# Reshaping a nanobody against the CI repressor

The target is the 26 kDa repressor protein, or regulatory protein CI, from Gammaproteobacteria. All structures and binding effects described here are computed, not measured.

Target sequence: MSNEKREFSQRLRAAMRAIGMVERPSVLEREFNANFWGRSVSFQAVSRWMNGKSIPTQDKLQVLAALLRMEPHALRYGERAARRARIHERGLPAWLSTADRQDRAAVEAFMALPPAQRKLARELIISLAKSSRR

Starting nanobody: DVQLVESGGGLVQAGGSLRLSCAASGFTLSNYLTYWGRQAPGKGREWVSGIPALFGATAYAKSVKGRFTISRDNAKNTLYLQMNNLKPEDTALYYCARKSVTGSGPDYWGQGTQVTVSS

This is the structural model for those sequences.
């Protein structure tokens, strides 16, 4: 879904403005490459980040976030999602942290479903749970 | 003109120390990721240690971590490599390099300074 990429580019550009960096791909390219250990990114790659055409990999997000003085998760997903993720990690239910890999994967898949499909899955789970009691 | 000039190499016994310098001209070191590399006789180039422009933990190759320290003096526009507890396998031509900000790999490097570690 390109909405995620568009929202990322909006946060990226806003973060650049917030620290007084000129909003041009050439400026971000230069600043990024001067602080990135890996192979330098191209102007085109940076332009795609700024225009909502791609999202950088995690290693590049780390450098961007540091350059822009913000948390990597906040840059990638937004401040509300970043705060929720931090709270979730602190307050994870004991059963979830000890659940096997398949069960955690199932919960994650359920939460990722579109609303209509999630509603159907929720009704099924509740129905099965009621049946197992008898 | 961009130039990088290394100095401080020499012959040293195993366990000894040397401090290498890289004097930069034609650009400001603190605007670039710069690094030390080395090339042993008959071998390929090896990345040794680097320092990024604005922020950053310096980084080290596994073979030198704990023994070598990279630093930068912005006032003198000079990059340093402090080498302690030297071993014969550290024998190499040591060079400094500037990472390109618009392309791949280094865009400038020095001619190097020889370090020879005797057993």

Numbering is sequential along each chain, with no antibody scheme. Residues belong to the binder unless marked as the target's.

The starting design sits where a target helix runs into a loop. Leu33 of CDR1, framework Trp47, and Pro52 and Ala59 of CDR2 surround target Trp37. The backbones of Leu33 and Ala53 hydrogen-bond to target Ala34. From CDR3, Lys99 bonds to the backbone of target Asn33, Phe36 and Gly38. This design is the first template, meaning the best design so far, on which each variant is built.

## 1. Asn31 to Glu, Leu33 to Phe, Ser104 to Arg

The predicted outcome of these substitutions is essentially no change in binding. Phe33 keeps leucine's contacts and extends to target Asn35 and Phe36, while Arg104 loses serine's hydrogen bond to target Arg39. Glu31 stays peripheral. Gains and losses may cancel, and the template stays.

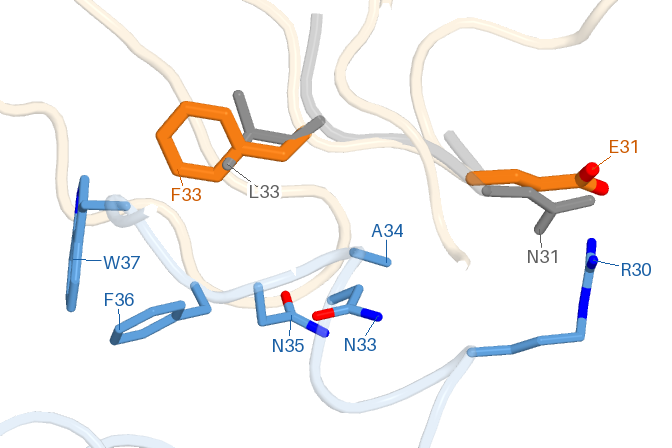
Leu33 to Phe and Asn31 to Glu near target Ala34 and Trp37, with old side chains gray, new ones orange and target residues blue. Here and below, any dashes link polar atoms that lie close in one sampled model; the text counts only contacts that most of the models share.

## 2. Asn31 to Asp, Leu33 to Val, Ala57 to Lys

These substitutions yield a binder predicted to grip far less firmly than the template. No reliable placement emerges, so explanations are tentative. Shorter Val33 may cover target Trp37 poorly, and Lys57 brings a charge near that ring.

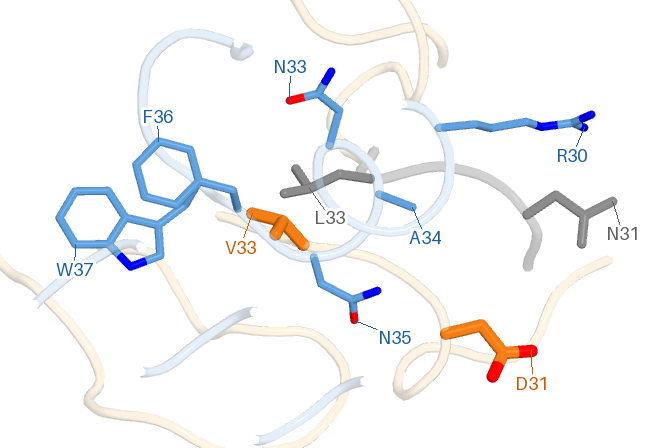
Leu33 to Val and Asn31 to Asp near target Ala34 and Trp37.

## 3. Pro52 to Leu, Val101 to Thr

According to the prediction, this pair makes the binder much worse at holding the target. In the template, Pro52 rests against target Asn35 and Trp37, and Val101 against target Arg30 and Ala34. The variant's position is too uncertain to show what is lost.

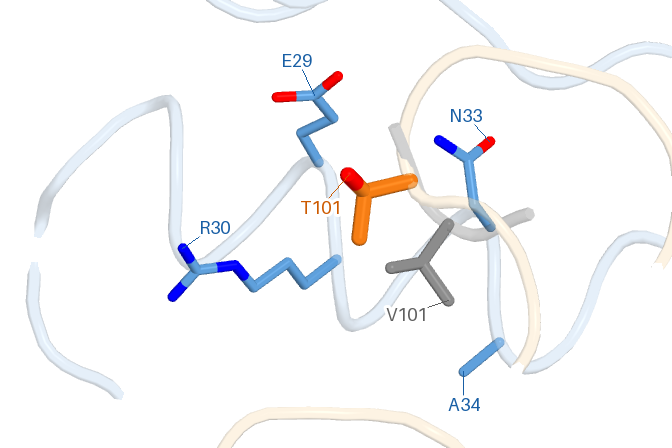
Val101 to Thr near target Arg30, Asn33 and Ala34.

## 4. Phe55 to Pro, Ala57 to Ile

Here the substitutions keep predicted binding steady, and the template stays. Pro55 gives up the ring's contacts with target Asn35 and Ala66, while Leu54 picks up target Leu67. Ile57, like alanine, only grazes target Trp37. The aromatic ring seems dispensable.

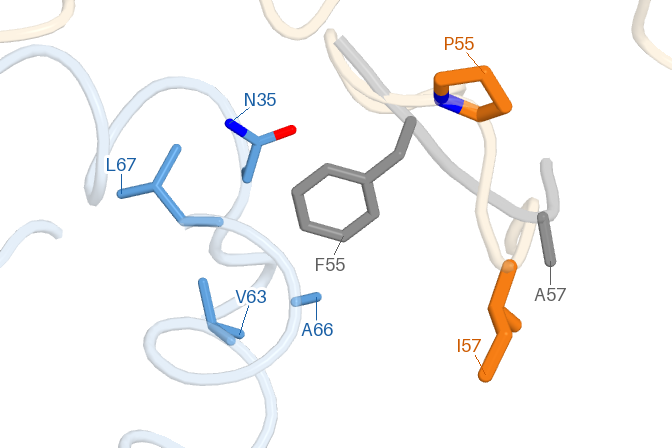
Phe55 to Pro and Ala57 to Ile near target Asn35, Ala66 and Leu67.

## 5. Leu33 to Pro, Ala59 to Ser, Lys99 to Arg

With these substitutions, modelled binding appears greatly diminished, and the complex is poorly defined. Proline lacks a backbone NH and could disrupt the bond to target Ala34. Serine adds polarity beside target Trp37, and arginine may not fit lysine's site.

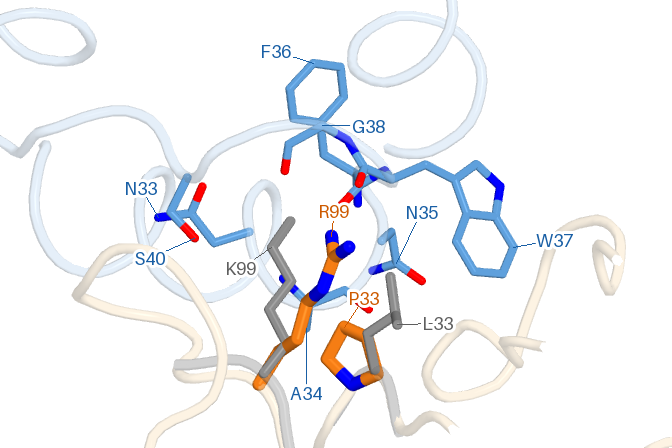
Lys99 to Arg and Leu33 to Pro, overlaid on the template's pose near target Ala34 and Trp37.

## 6. Tyr32 to Phe, Leu33 to Ile, Ile51 to Val, Leu54 to Tyr

This variant is predicted to be a much weaker binder than the template, with no dependable docking. Phe32 lacks the hydroxyl that presumably bonds to target Arg30, and Ile33 branches close to a backbone that meets target Ala34. Neither can be separated from the CDR2 substitutions.

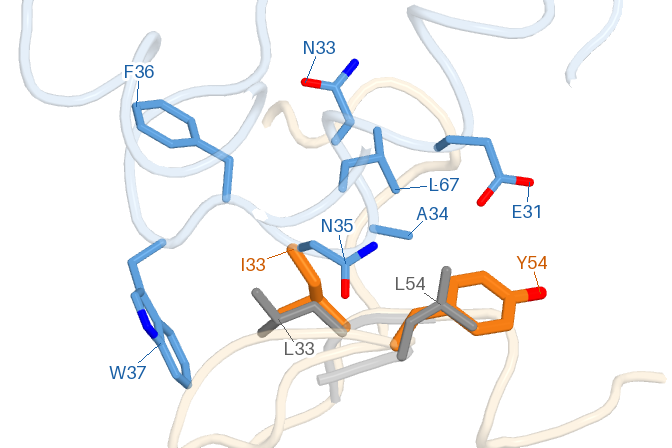
Leu33 to Ile and Leu54 to Tyr, overlaid on the template's pose near target Asn35 and Trp37.

## 7. Asn31 to Asp, Leu54 to Phe, Phe55 to Asn

The computed outcome for target engagement is a loss. Phe54 adds contact with target Ala66 and Leu67, but Asn55 leaves the interface. Asp31 remains marginal, although its charge may be unwelcome near target Glu31. Extra nonpolar contact evidently does not guarantee a gain.

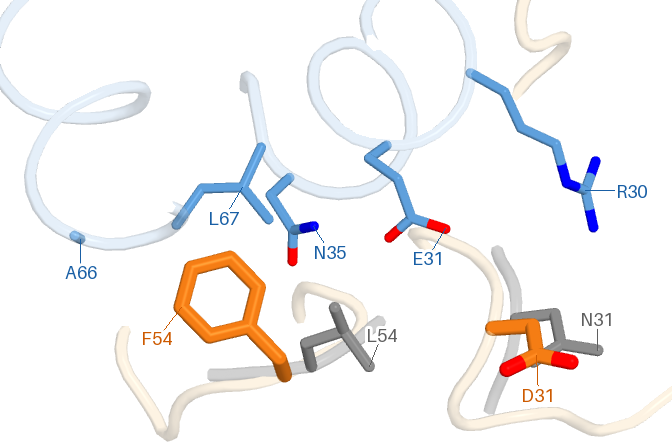
Leu54 to Phe and Asn31 to Asp near target Glu31, Ala66 and Leu67.

## 8. Asn31 to Leu, Leu33 to Trp, Pro52 to Leu

This combination yields a binder expected to grip much less firmly. Positions 33 and 52 both border target Trp37, so enlarging them together may crowd it, though there is no trustworthy complex to confirm this.

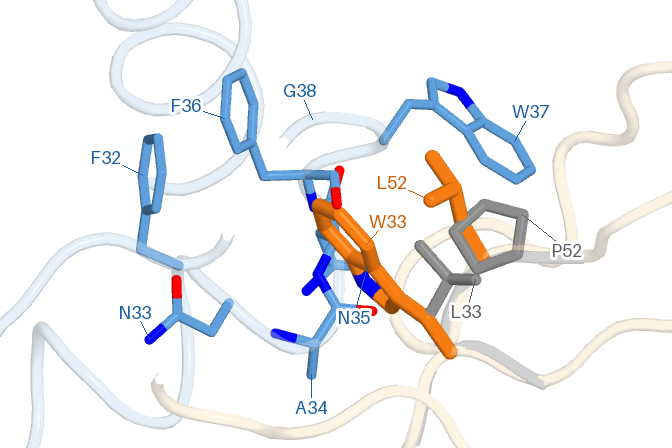
Leu33 to Trp and Pro52 to Leu, overlaid on the template's pose near target Asn35 and Trp37.

## 9. Pro52 to Leu, Ala57 to Pro, Val101 to Thr, Pro106 to Ser

According to the prediction, these substitutions make the binder better at holding the target, and all four enter the template. Leu52 keeps proline's partners, while Thr101 retains target Arg30 and Asn33 but loses target Ala34. Thr102 now meets target Glu29, and Gly103 trades its backbone bond to target Ser40 for bonds to target Glu29 and Val41. Leu33 loses its backbone bond.

Variant 3 also carries Leu52 and Thr101, so the reversal depends on Pro57, Ser106 or both. Neither makes substantial target contact, which suggests an indirect effect on loop shape.

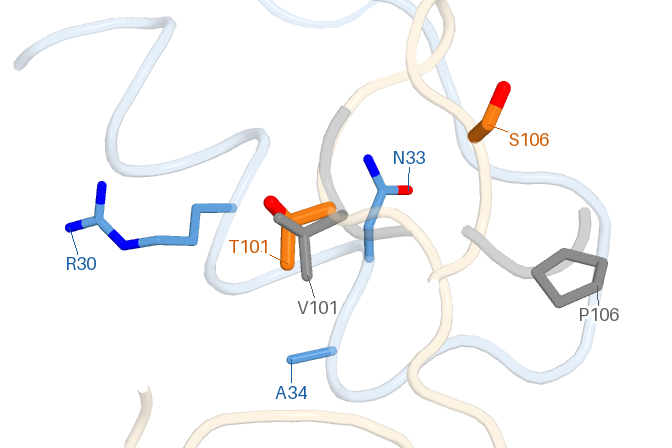
Val101 to Thr and Pro106 to Ser, with target Arg30, Asn33 and Ala34.

## 10. Leu52 to Asn, Leu54 to Ile, Ser100 to Ala

Here the substitutions sharply lower predicted binding. Asn52 still touches target Asn35 and Trp37, but a polar amide is probably a poorer partner for the indole ring. Ile54 loses contact with target Ala66, while Ala100 preserves the backbone bond to target Ser40.

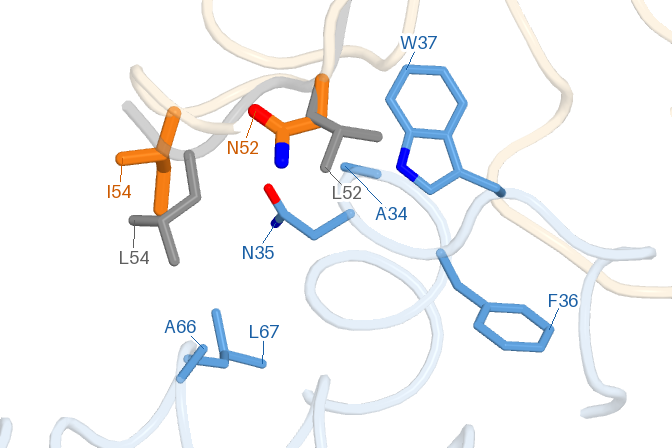
Leu52 to Asn and Leu54 to Ile near target Asn35, Trp37 and Ala66.

## 11. Tyr32 to Phe, Gly103 to Ala

In the presence of this pair, computed binding appears unaffected, so neither is kept. Position 32 now only brushes target Ala34, with or without its hydroxyl. Ala103 exchanges glycine's bonds to target Glu29 and Val41 for contact with target Ser42, perhaps an even trade.

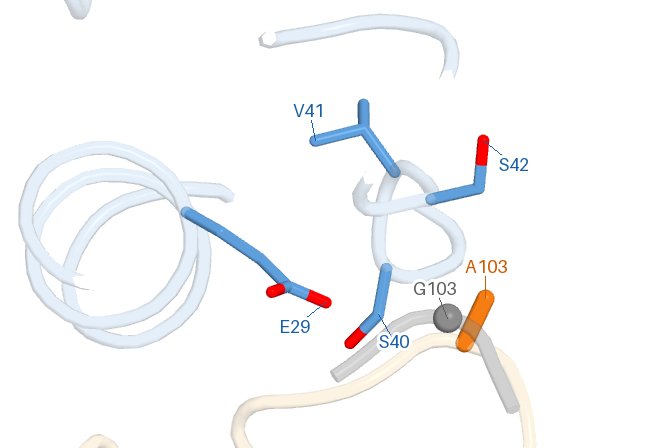
Gly103 to Ala near target Glu29, Val41 and Ser42.

## 12. Leu52 to Val, Ala53 to Met, Thr101 to Arg

This variant is a far weaker predicted binder than the template and cannot be placed reliably. Ala53 and Thr101 sit close enough to the target helix to bond through their backbones, so long side chains may not fit there.

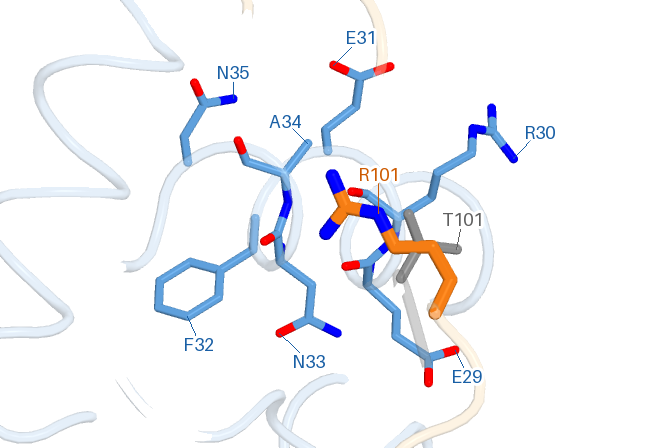
Thr101 to Arg, overlaid on the template's pose near target Arg30 and Asn33.

## 13. Leu52 to Ile, Leu54 to Phe, Pro57 to Ala, Lys99 to Arg

The predicted outcome of this set is a large loss. The CDR2 substitutions preserve their contacts, and Phe54 adds target Leu67. Arg99, however, keeps the bond to target Gly38 while losing target Phe36 and Ser40. Lysine's compact ammonium group may suit these backbone carbonyls better than a flat guanidinium.

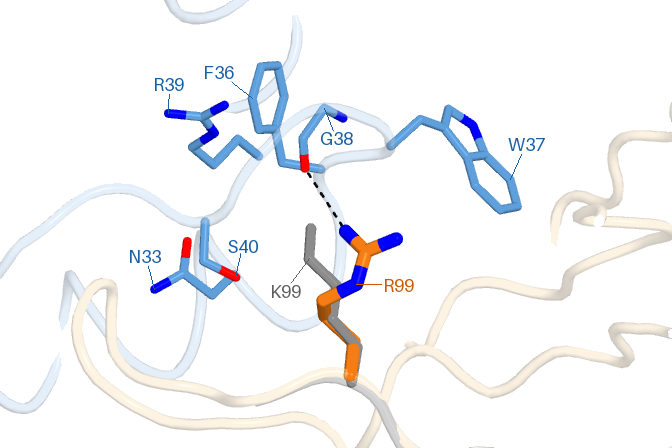
Lys99 to Arg near target Phe36, Gly38 and Ser40.

## 14. Leu29 to Ile, Asn31 to Arg

This pair yields a binder predicted to grip more firmly, and it becomes the template. Where asparagine hardly reaches the target, Arg31 forms a salt bridge with target Glu31 and a backbone hydrogen bond to target Arg30. These plausibly outweigh repulsion between the arginines. Position 29 makes no stable contact, though Ile29 could contribute indirectly.

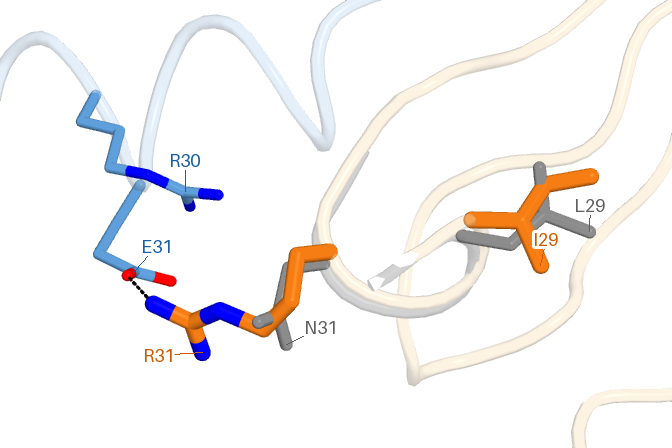
Asn31 to Arg and Leu29 to Ile, with target Arg30 and Glu31.

## 15. Tyr32 to His, Leu52 to Asn, Lys99 to Arg, Thr101 to Val

According to the prediction, these substitutions make the binder much worse at holding the target. His32 stays peripheral, and Val101 keeps threonine's contacts. Arg99 bonds to the backbone of target Trp37 and Gly38, abandoning target Asn33 and Phe36, and Asn52 again puts polarity against target Trp37. Both are recurring suspects.

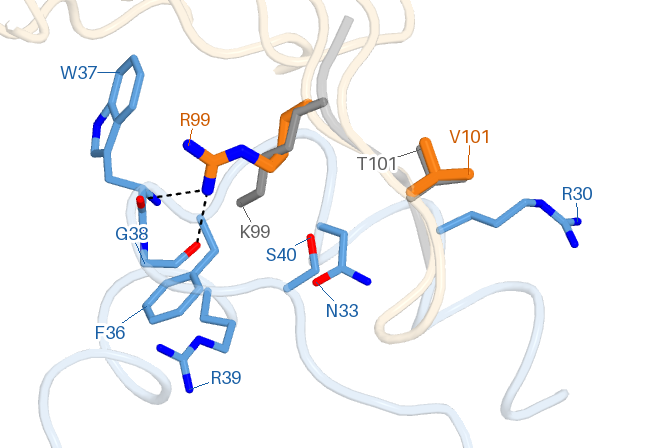
Lys99 to Arg and Thr101 to Val near target Asn33, Trp37 and Gly38.

## 16. Tyr32 to Trp, Thr101 to Tyr, Thr102 to Asn

Here the substitutions greatly lower modelled binding, leaving no well-defined complex. The template's threonines lie against target Arg30 and Glu29. A tyrosine ring at 101 may push CDR3 off that helix, although the other substitutions could share the blame.

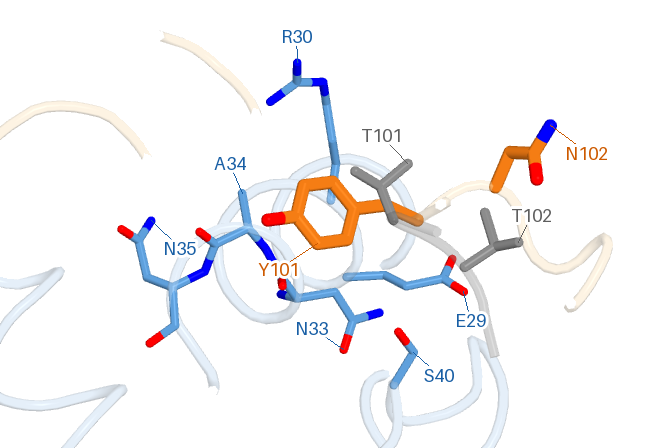
Thr101 to Tyr and Thr102 to Asn, overlaid on the template's pose near target Glu29 and Arg30.

## 17. Phe55 to Gly, Pro57 to Ala, Thr102 to Arg

With these substitutions, predicted binding appears enhanced, and all three join the template. Where threonine simply leans on target Glu29, Arg102 forms a salt bridge and also bonds to the backbone of target Ser26. This is the likeliest source of the gain, though it is not tested alone. Gly55 gives up a contact with target Arg69, and position 57 remains marginal.

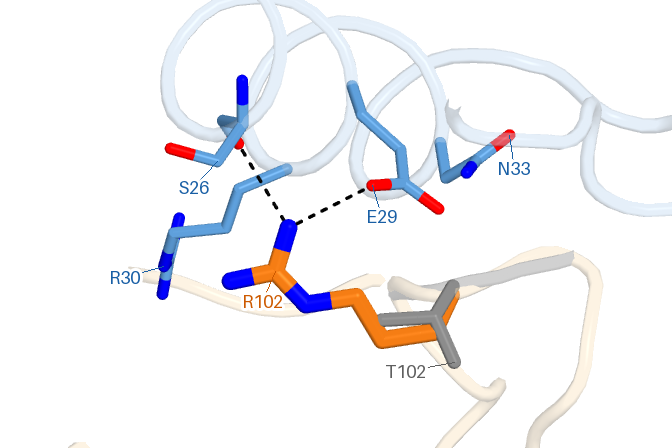
Thr102 to Arg near target Ser26 and Glu29.

## 18. Lys99 to Tyr, Ser100 to Asn

This variant is computed to be a much weaker binder than the template, and its placement is uncertain. Tyrosine is unlikely to reproduce lysine's bonds to the target backbone. Ser100 meets target Ser40 through its own backbone, so that substitution may matter less.

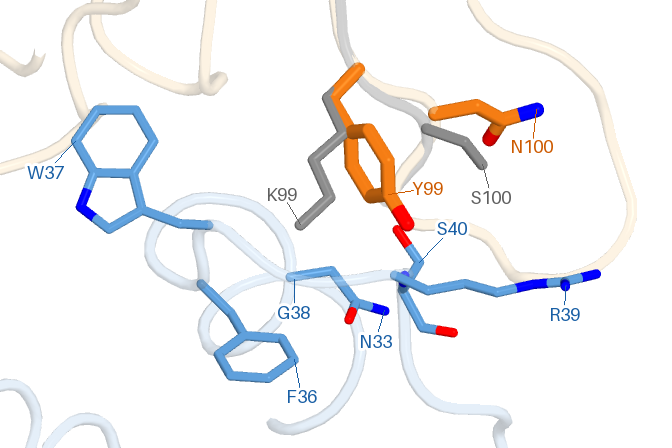
Lys99 to Tyr and Ser100 to Asn, overlaid on the template's pose near target Phe36, Gly38 and Ser40.

## What this target wants

The best design is variant 17, predicted to bind far better than the start. It carries Ile29, Arg31, Leu52, Gly55, Thr101, Arg102 and Ser106, with position 57 back to alanine.

Final sequence: DVQLVESGGGLVQAGGSLRLSCAASGFTISRYLTYWGRQAPGKGREWVSGILALGGATAYAKSVKGRFTISRDNAKNTLYLQMNNLKPEDTALYYCARKSTRGSGSDYWGQGTQVTVSS

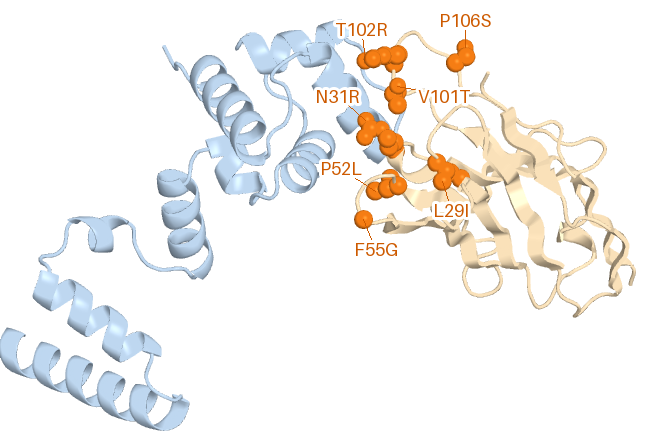
The final complex, with the target pale blue, the binder pale orange and side chains that differ from the start as orange spheres.

The predictions favor a nonpolar cradle for target Trp37, built from Leu33, Trp47, Leu52 and Ala59. They favor lysine at 99 against the target backbone, and small residues at 53 and 101, where the binder's backbone approaches the helix. At the edges, they favor arginines at 31 and 102, paired with target Glu31 and Glu29. Position 55 needs no large side chain.

They disfavor variants that replace Lys99, put asparagine at 52, add bulk at 53 or 101, or place valine, isoleucine, proline or tryptophan at 33. These lessons come from grouped substitutions, and context matters: Leu52 and Thr101 fare poorly as a pair alone, yet belong to the best predicted binder once other loop positions change.